The target was an ArsR family transcriptional regulator from Gammaproteobacteria.

Target sequence: MFALKGVLRADTQEKILIYLLTRESGYGSEIAAFYSVAVNPVQKQLARLESDGVVVSHLVGKVRVFQLNPRYPFLEPLKLLLKAALNAYPPALSQALLIKRTRPRQAGKPLVAARTTEE

Starting nanobody, numbered sequentially along the chain: QVQLVETGGGLVQPGGSLRLSCTASGFTLNSSAMYWVRQAPGKGLEWLSGINESIDFTSYARSVKGRFTISRDNAKNTLYLQMNSLQPDDTAVYFCVKTEFPRGPEGDLEYWGQGTQVTVSS

A model of the two together, with the target as the first chain:
């Protein structure tokens, strides 16, 4: 459930901003896949947010990666508002925002990397 | 290289409490979240609680909300799970996990500890 309907014009804006707050960066298709929504509305809203100075982007390989603009004048108040919205989310959504993107968690994932580090 | 080590598990009576610790070293951070999962005997993994430190945000699974508290000590790079009102069905191996969110299409990285056993039995 999304909590900022009366303040933000579209659910897509809240989805993008929450994703970038919690995961620090993202690109259009992965944000769309995370929420199971169409890519084109996400790309359109990312472009509007960048034009208005709320997010910035850069190319990494073939993809344009976005983040919250660290120079946005209202960044800290915006983060506080988004954090309040996060606190109202159902646990399933909050959990998804805290774990690995796009892949289901593997049952019994091997721990070899943890065992092969420092002794 | 990233290393996570869980400690604090053990045997506890029903209604008791334990505090698990997860000490992390060797981090190269782009962005991160940490969380606790557990695996009861013969069962799959169950996500319990997570924290995004950069925004001081925490979340809990319904099965543990109100009984478990996640916290972090940044100076020690240590994640904690305070577990109260423990019951026999909390018996499991508890794992600490760190997710890094690298910028770009490479996908997320996950690092797992080796786990610590918690047994709740009279």
């Amino acid at each position: 459930m999304f909590a900022l309907k009366g303040v933000l014009r579209a659910d897509t804006q809240e989805k993008i901003l929450i994703y970038l707050l919690t995961r620090e960066s993202g690109y259009g298709s992965e944000i769309a896949a995370f929420y199971s929504v169409a890519v084109n509305p996400v790309q359109k809203q990312l472009a509007r947010l960048e034009s208005d100075g709320v997010v910035v982007s850069h190319l990494v390989g073939k993809v344009r990666v976005f983040q919250l603009n660290p120079r946005y004048p209202f960044l800290e108040p915006l983060k506080l508002l988004l954090k309040a919205a996060l606190n109202a989310y159902p646990p399933a959504l909050s959990q998804a925002l805290l774990i690995k993107r796009t892949r289901p968690r593997q049952a019994g994932k091997p721990l070899v990397a943890a065992r092969t580090t420092e002794e | 290289q990233v290393q996570l080590v869980e400690t604090g598990g053990g045997l506890v009576q029903p209604g008791g409490s334990l505090r698990l610790s997860c000490t992390a070293s060797g981090f190269t951070l782009n962005s991160s979240a940490m969380y606790w999962v557990r695996q009861a005997p013969g069962k799959g993994l169950e996500w319990l609680s997570g924290i995004n430190e950069s925004i001081d945000f925490t979340s809990y699974a319904r099965s543990v909300k109100g009984r478990f508290t996640i916290s972090r000590d940044n100076a020690k790079n240590t994640l904690y799970l305070q577990m109260n009102s423990l019951q026999p069905d909390d018996t499991a191996v508890y794992f600490c996990v760190k997710t890094e969110f690298p910028r770009g299409p490479e996908g997320d990285l996950e690092y797992w500890g080796q786990g610590t056993q918690v047994t709740v039995s009279s």

All structures and outcomes here were predicted by computer, with nothing measured in a lab.

## Candidate 1: positions 32 and 102

Ser32Gly in CDR1 and Pro102Gly in CDR3 together gave a predicted gain, and both were carried forward. The binder shifted, and its previously unengaged position 32 formed a backbone hydrogen bond to target Glu24, while position 102 still only grazed target Ser25. Binder Phe101 also gained packing on Glu24, though contacts with target Tyr27 and Lys100 were lost. Glycine's flexibility may have let the loops settle, but neither edit was tested alone.

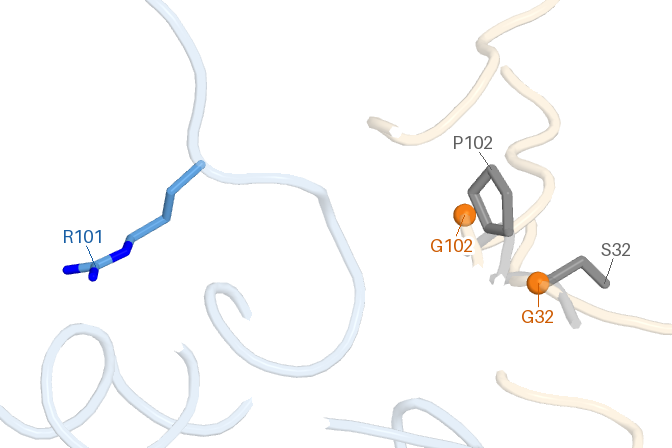
Ser32Gly and Pro102Gly with target Arg101, showing old side chains in gray, new in orange and the target in blue. Each close-up shows one of several predicted models, with close polar atoms joined by dashes; the description keeps to bonds found in a majority of the models.

## Candidate 2: positions 56 and 110

Asp56Tyr in CDR2 with Glu110Trp in CDR3 scored far below the best design so far, and no reliable complex emerged. Binder Asp56 had made a salt bridge and backbone hydrogen bond to target Lys83, whereas Glu110 had only brushed the target. Losing the charge pair is a plausible cause, though either bulky replacement could have contributed.

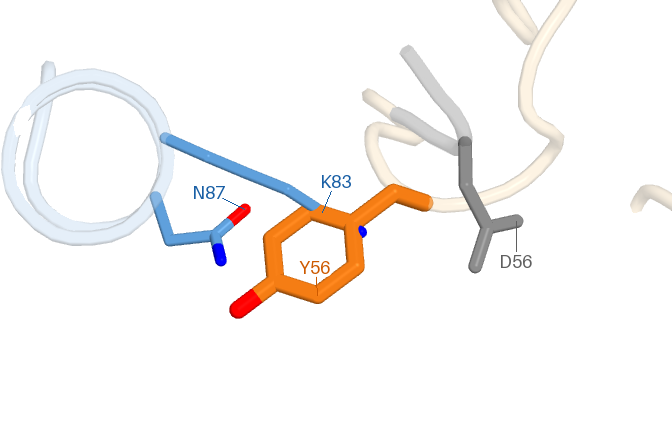
Asp56Tyr overlaid on the earlier pose, with target Lys83 and Asn87.

## Candidate 3: position 57

Phe57Leu in CDR2 left predicted binding about unchanged and was not kept. The ring had rested against target Leu86, Asn87, Ser94 and Leu98, and leucine retained only the two leucines. Hydrogen bonds to target Thr22 and Lys83 also disappeared as the binder shifted. A smaller hydrophobic side chain apparently sufficed.

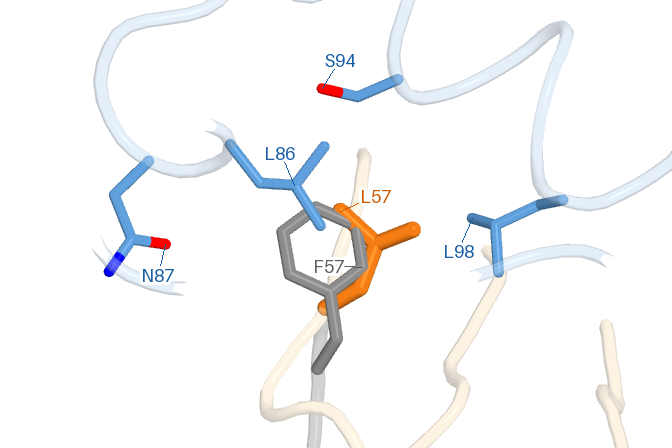
Phe57Leu with target Leu86, Asn87, Ser94 and Leu98.

## Candidate 4: positions 101 and 103

The CDR3 pair Phe101Tyr and Arg103Gly underperformed in silico. Tyrosine preserved the packing on target Arg23 and Glu24 and added a hydrogen bond to the backbone of target Leu98. Binder position 103 touched lightly before and after, while framework Trp112 lost target Leu111. These contacts did not clearly explain the loss.

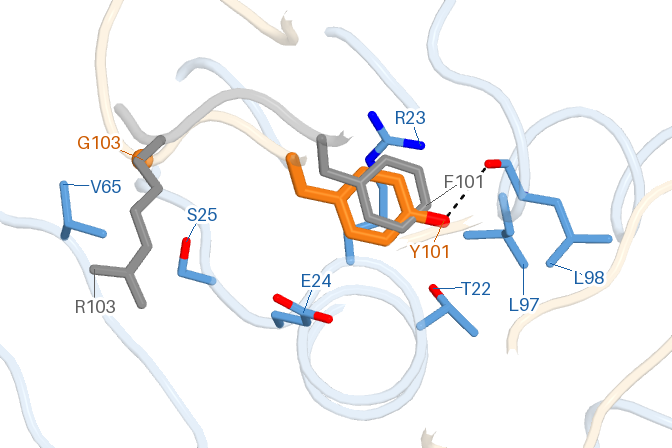
Phe101Tyr and Arg103Gly with target Arg23, Glu24, Val65 and Leu98.

## Candidate 5: position 50

With Gly50Lys in CDR2, predicted binding was far weaker. The glycine had just reached target Leu98, and the variant could not be placed with confidence. A long, charged side chain probably fitted poorly beside that hydrophobic residue.

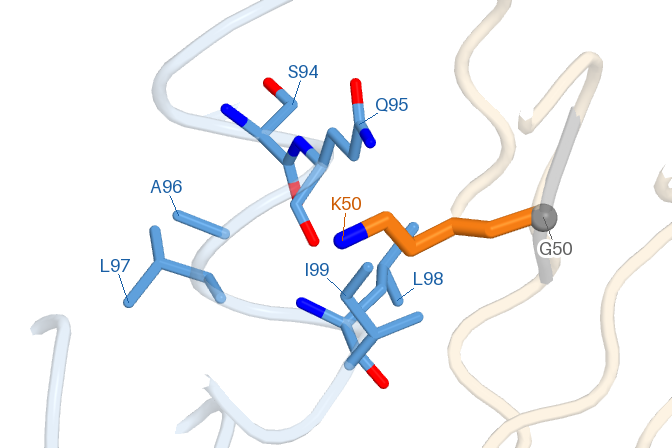
Gly50Lys overlaid on the earlier pose, with target residues Ser94 through Ile99.

## Candidate 6: position 57

Phe57Ile scored about level with the best design so far, so phenylalanine stayed. In a shifted pose, isoleucine lay against target Lys83 and Leu86, giving up Asn87, Ser94 and Leu98. As with leucine, this suggested that the aromatic ring was dispensable.

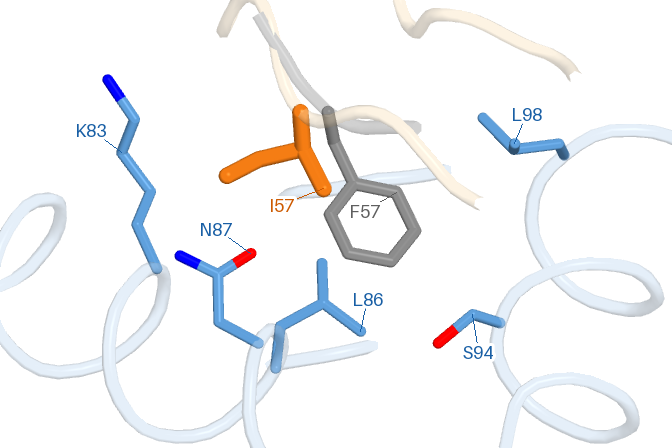
Phe57Ile with target Lys83, Leu86 and Leu98.

## Candidate 7: positions 56 and 110

Combining Asp56Gln with Glu110Met brought a large predicted loss and left the binding mode uncertain. Glutamine could not reproduce the salt bridge to target Lys83. As in candidate 2, the binder lost both negative charges, so acidity may have mattered at either position or both.

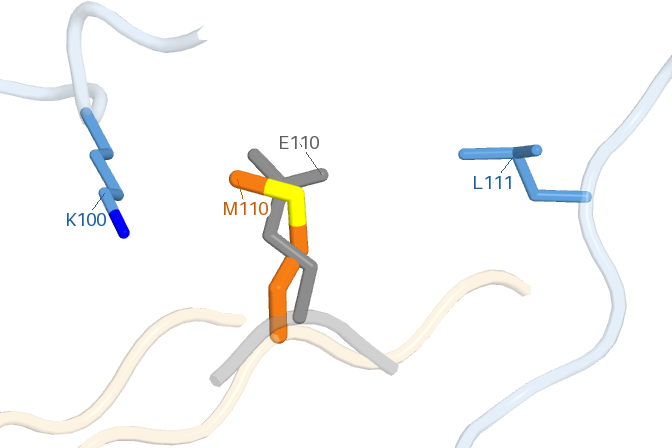
Glu110Met overlaid on the earlier pose, with target Lys100 and Leu111.

## Candidate 8: position 32

Gly32Val was expected to hurt binding greatly. Glycine's backbone had bonded to target Glu24, but valine yielded no dependable pose. Since serine had also lacked that bond, the loop may have needed a conformation most accessible to glycine.

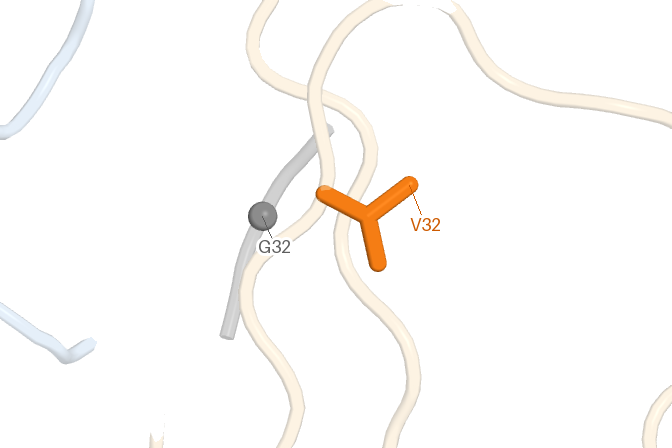
Gly32Val, with no target residue near enough to draw.

## Candidate 9: position 55

Ile55Tyr in CDR2 fell far below the best design so far in silico. Isoleucine had nestled against target Leu21 and Thr22, with its backbone bonded to target Lys83. The variant had no credible placement, perhaps because the ring was too large for that spot.

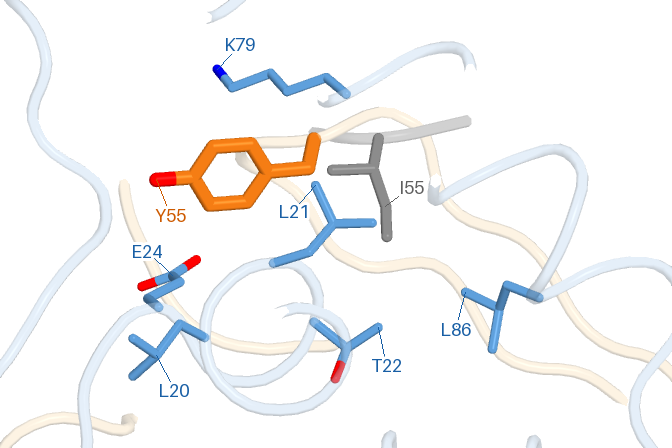
Ile55Tyr with target Leu21, Thr22 and Leu86.

## Candidate 10: position 55

Ile55Glu weakened predicted binding. Glutamate made no lasting contact, probably because its charge was ill suited to target Leu21. The binder moved, and its Asn52 found hydrogen bonds to target Leu21 and Glu24, but its Gly32 and Phe101 both lost Glu24.

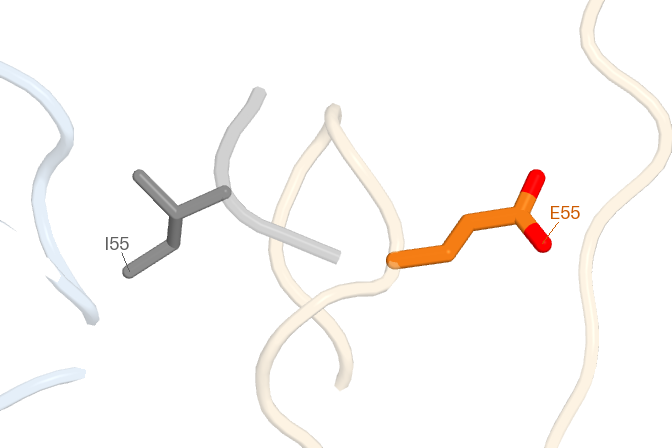
Ile55Glu with the old binder overlaid on the new pose and no target residue within drawing range.

## Candidate 11: position 101

A large predicted loss followed Phe101Leu. The ring had lain against target Arg23 and Glu24, and leucine gave no trustworthy complex. Flat aromatic faces pack well along arginine, which may explain why hydrophobicity alone fell short.

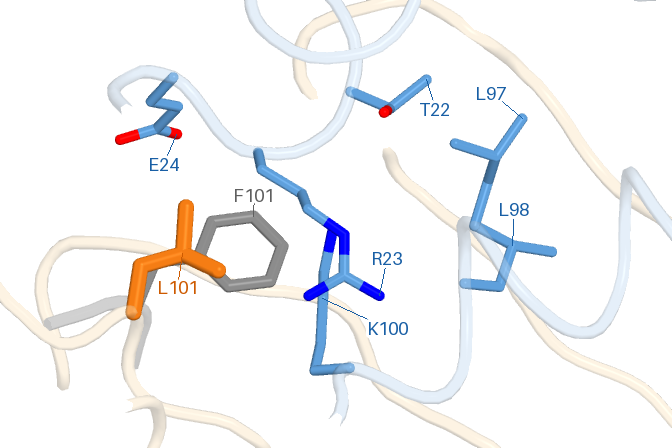
Phe101Leu with target Arg23, Glu24 and Leu98.

## Candidate 12: position 103

Arg103Tyr scored below the best design so far. Arginine had skimmed target Ser25, His58, Val60 and Gln67, whereas tyrosine packed on target strand residues Val60 and Val65. However, the pose shifted and binder Gly32 lost its bond to target Glu24, possibly outweighing the new packing.

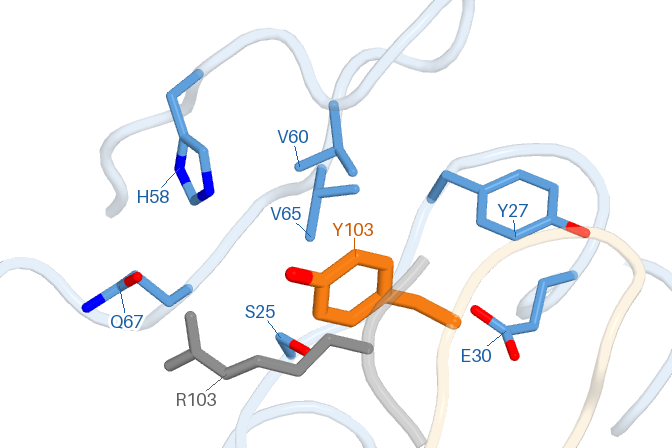
Arg103Tyr with target His58, Val60, Val65 and Gln67.

## Candidate 13: position 33

In CDR1, Ala33Tyr was expected to hurt. Alanine had contacted target Leu98, and tyrosine reached target Ile99 as well. The added contact did not account for the loss, although the accompanying shift in pose might have reflected crowding.

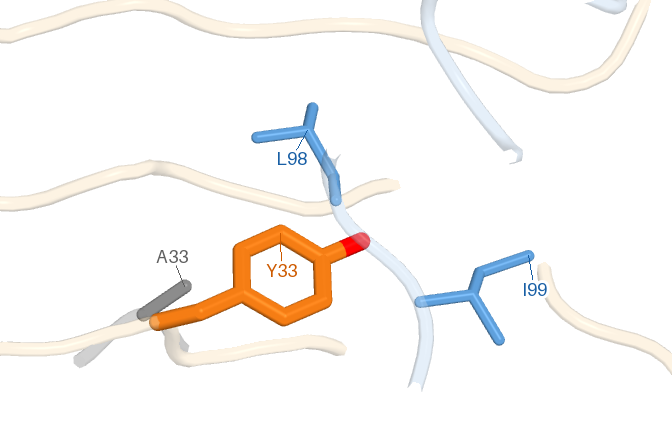
Ala33Tyr with target Leu98 and Ile99.

## Candidate 14: position 99

Thr99Leu in CDR3 outperformed the best design so far in silico and was kept. Threonine had only grazed target Leu98, while leucine packed against target Ile99 and Lys100, probably suiting their hydrocarbon portions. As the binder shifted, its Trp47 gained target Leu98 and its Asp108 engaged target Arg101 more fully. Binder Ile55 lost its hydrogen bond to target Lys83, and binder Trp112 left target Leu111.

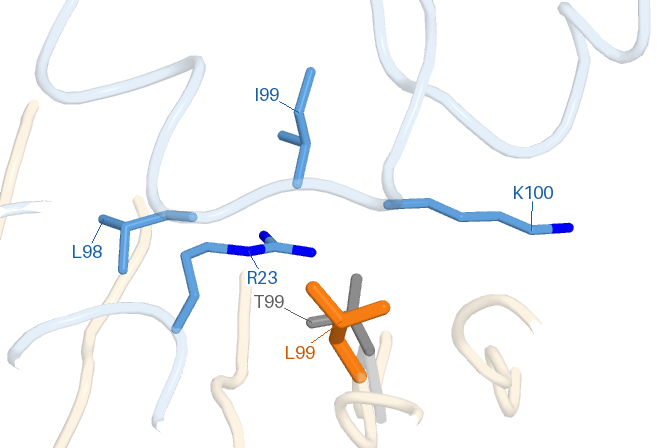
Thr99Leu with target Leu98, Ile99 and Lys100.

## Candidate 15: position 55

Predicted binding was weaker with Ile55Lys. Isoleucine's packing on target Leu21, Thr22 and Lys83 vanished, and lysine found no stable partner. Neighbouring CDR2 residues formed new hydrogen bonds, but binder Trp47 lost target Leu98 and Ile99. With both charges now disfavored, this position appeared to need nonpolar packing.

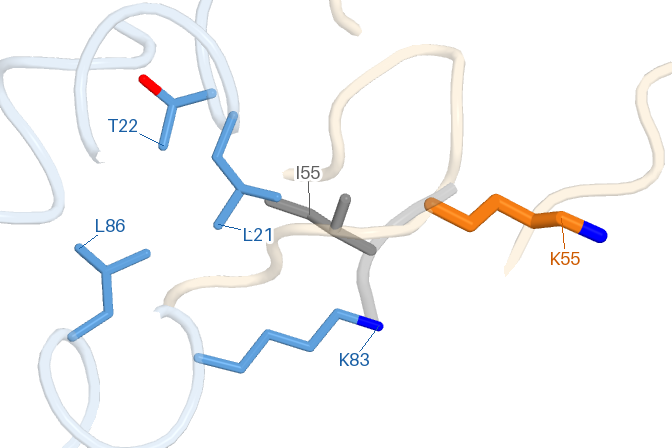
Ile55Lys with target Leu21, Thr22 and Lys83.

## Candidate 16: positions 101 and 104

Phe101Asp with Gly104Leu underperformed severely in silico, leaving no convincing pose. Aspartate removed the ring from target Arg23 and Glu24, while leucine added bulk where glycine had brushed target Tyr27, Glu30 and nearby valines. Either edit could have been responsible.

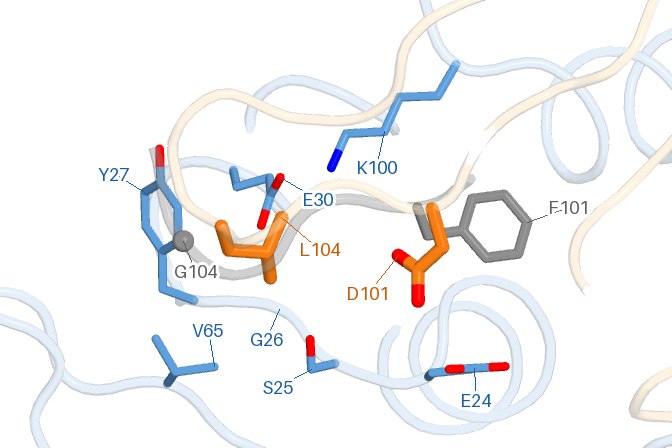
Phe101Asp and Gly104Leu with target Glu24, Tyr27, Glu30 and Val65.

## Candidate 17: position 57

Phe57Pro scored far below the best design so far. Phenylalanine had covered target Leu86, Ser94 and Leu98, and the variant's placement was unresolved. Since leucine and isoleucine had been tolerated, proline's short reach or constrained backbone was the likelier problem.

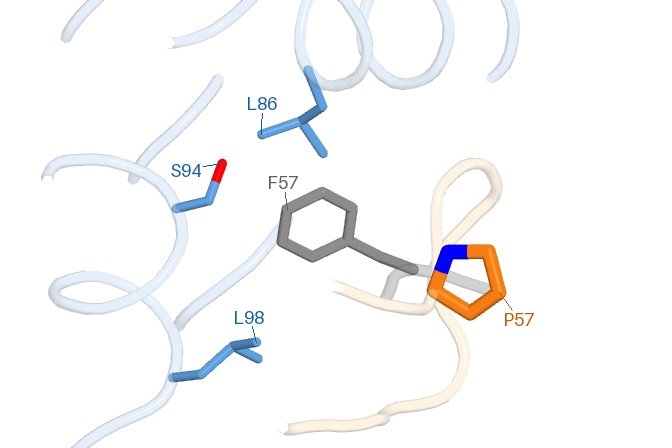
Phe57Pro overlaid on the earlier pose, with target Leu86, Ser94 and Leu98.

## Candidate 18: position 107

Gly107Pro in CDR3 made predicted binding much stronger and was retained. Glycine had held no consistent contact, and proline itself only brushed target Arg101, but adjacent binder Glu106 gained a backbone hydrogen bond to that arginine. Binder Ile55 recovered its bond to target Lys83 while losing packing on target Thr22. Proline may have steadied the loop in a favorable shape.

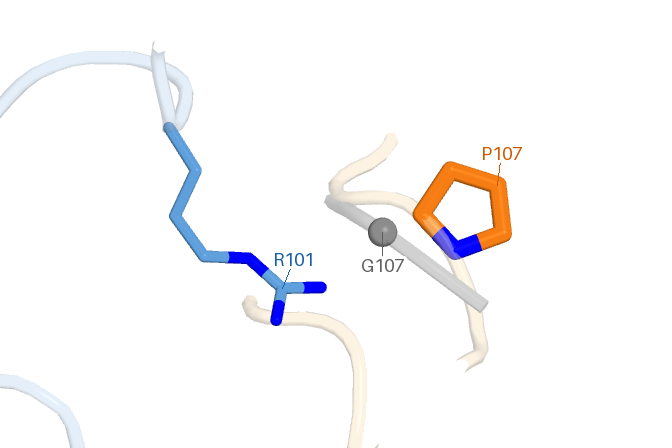
Gly107Pro with target Arg101.

## The overall best design

Candidate 18 ranked highest, carrying Ser32Gly, Thr99Leu, Pro102Gly and Gly107Pro. It scored far above the start, with a confidently predicted interface.

Final sequence: QVQLVETGGGLVQPGGSLRLSCTASGFTLNSGAMYWVRQAPGKGLEWLSGINESIDFTSYARSVKGRFTISRDNAKNTLYLQMNSLQPDDTAVYFCVKLEFGRGPEPDLEYWGQGTQVTVSS

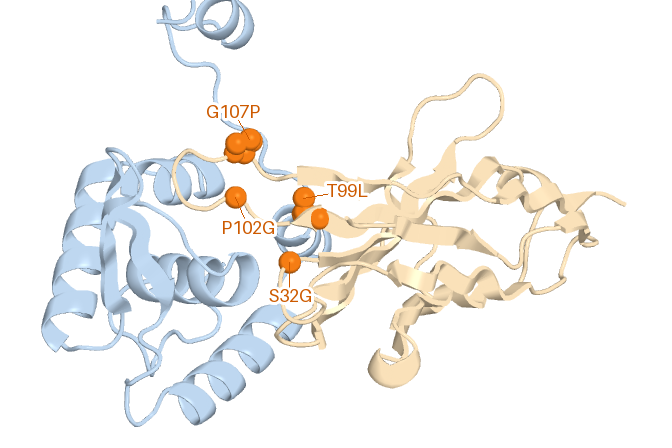
The final complex, with the target pale blue, the binder pale orange and side chains that differ from the start as orange spheres.

## What the predictions favored

CDR3 carried much of the modelled interface. The predictions favored leucine at binder position 99 against target Ile99 and Lys100, phenylalanine at 101 against target Arg23 and Glu24, and proline at 107. Binder Asp108, never edited, formed salt bridges with target Arg23 and Arg101. Glycines at binder positions 32 and 102 were favored as a pair.

In CDR2, the preferred side chains were isoleucine at 55, beside target Leu21, and phenylalanine, leucine or isoleucine at 57, against target Leu86. Framework Trp47, also unedited, covered target Gln95, Leu98 and Ile99.

On the binder, the predictions argued against bulk at 32, 33 and 50, charge or tyrosine at 55, proline at 57, leucine at 101, tyrosine at 103, and removing the acids at 56 and 110 together.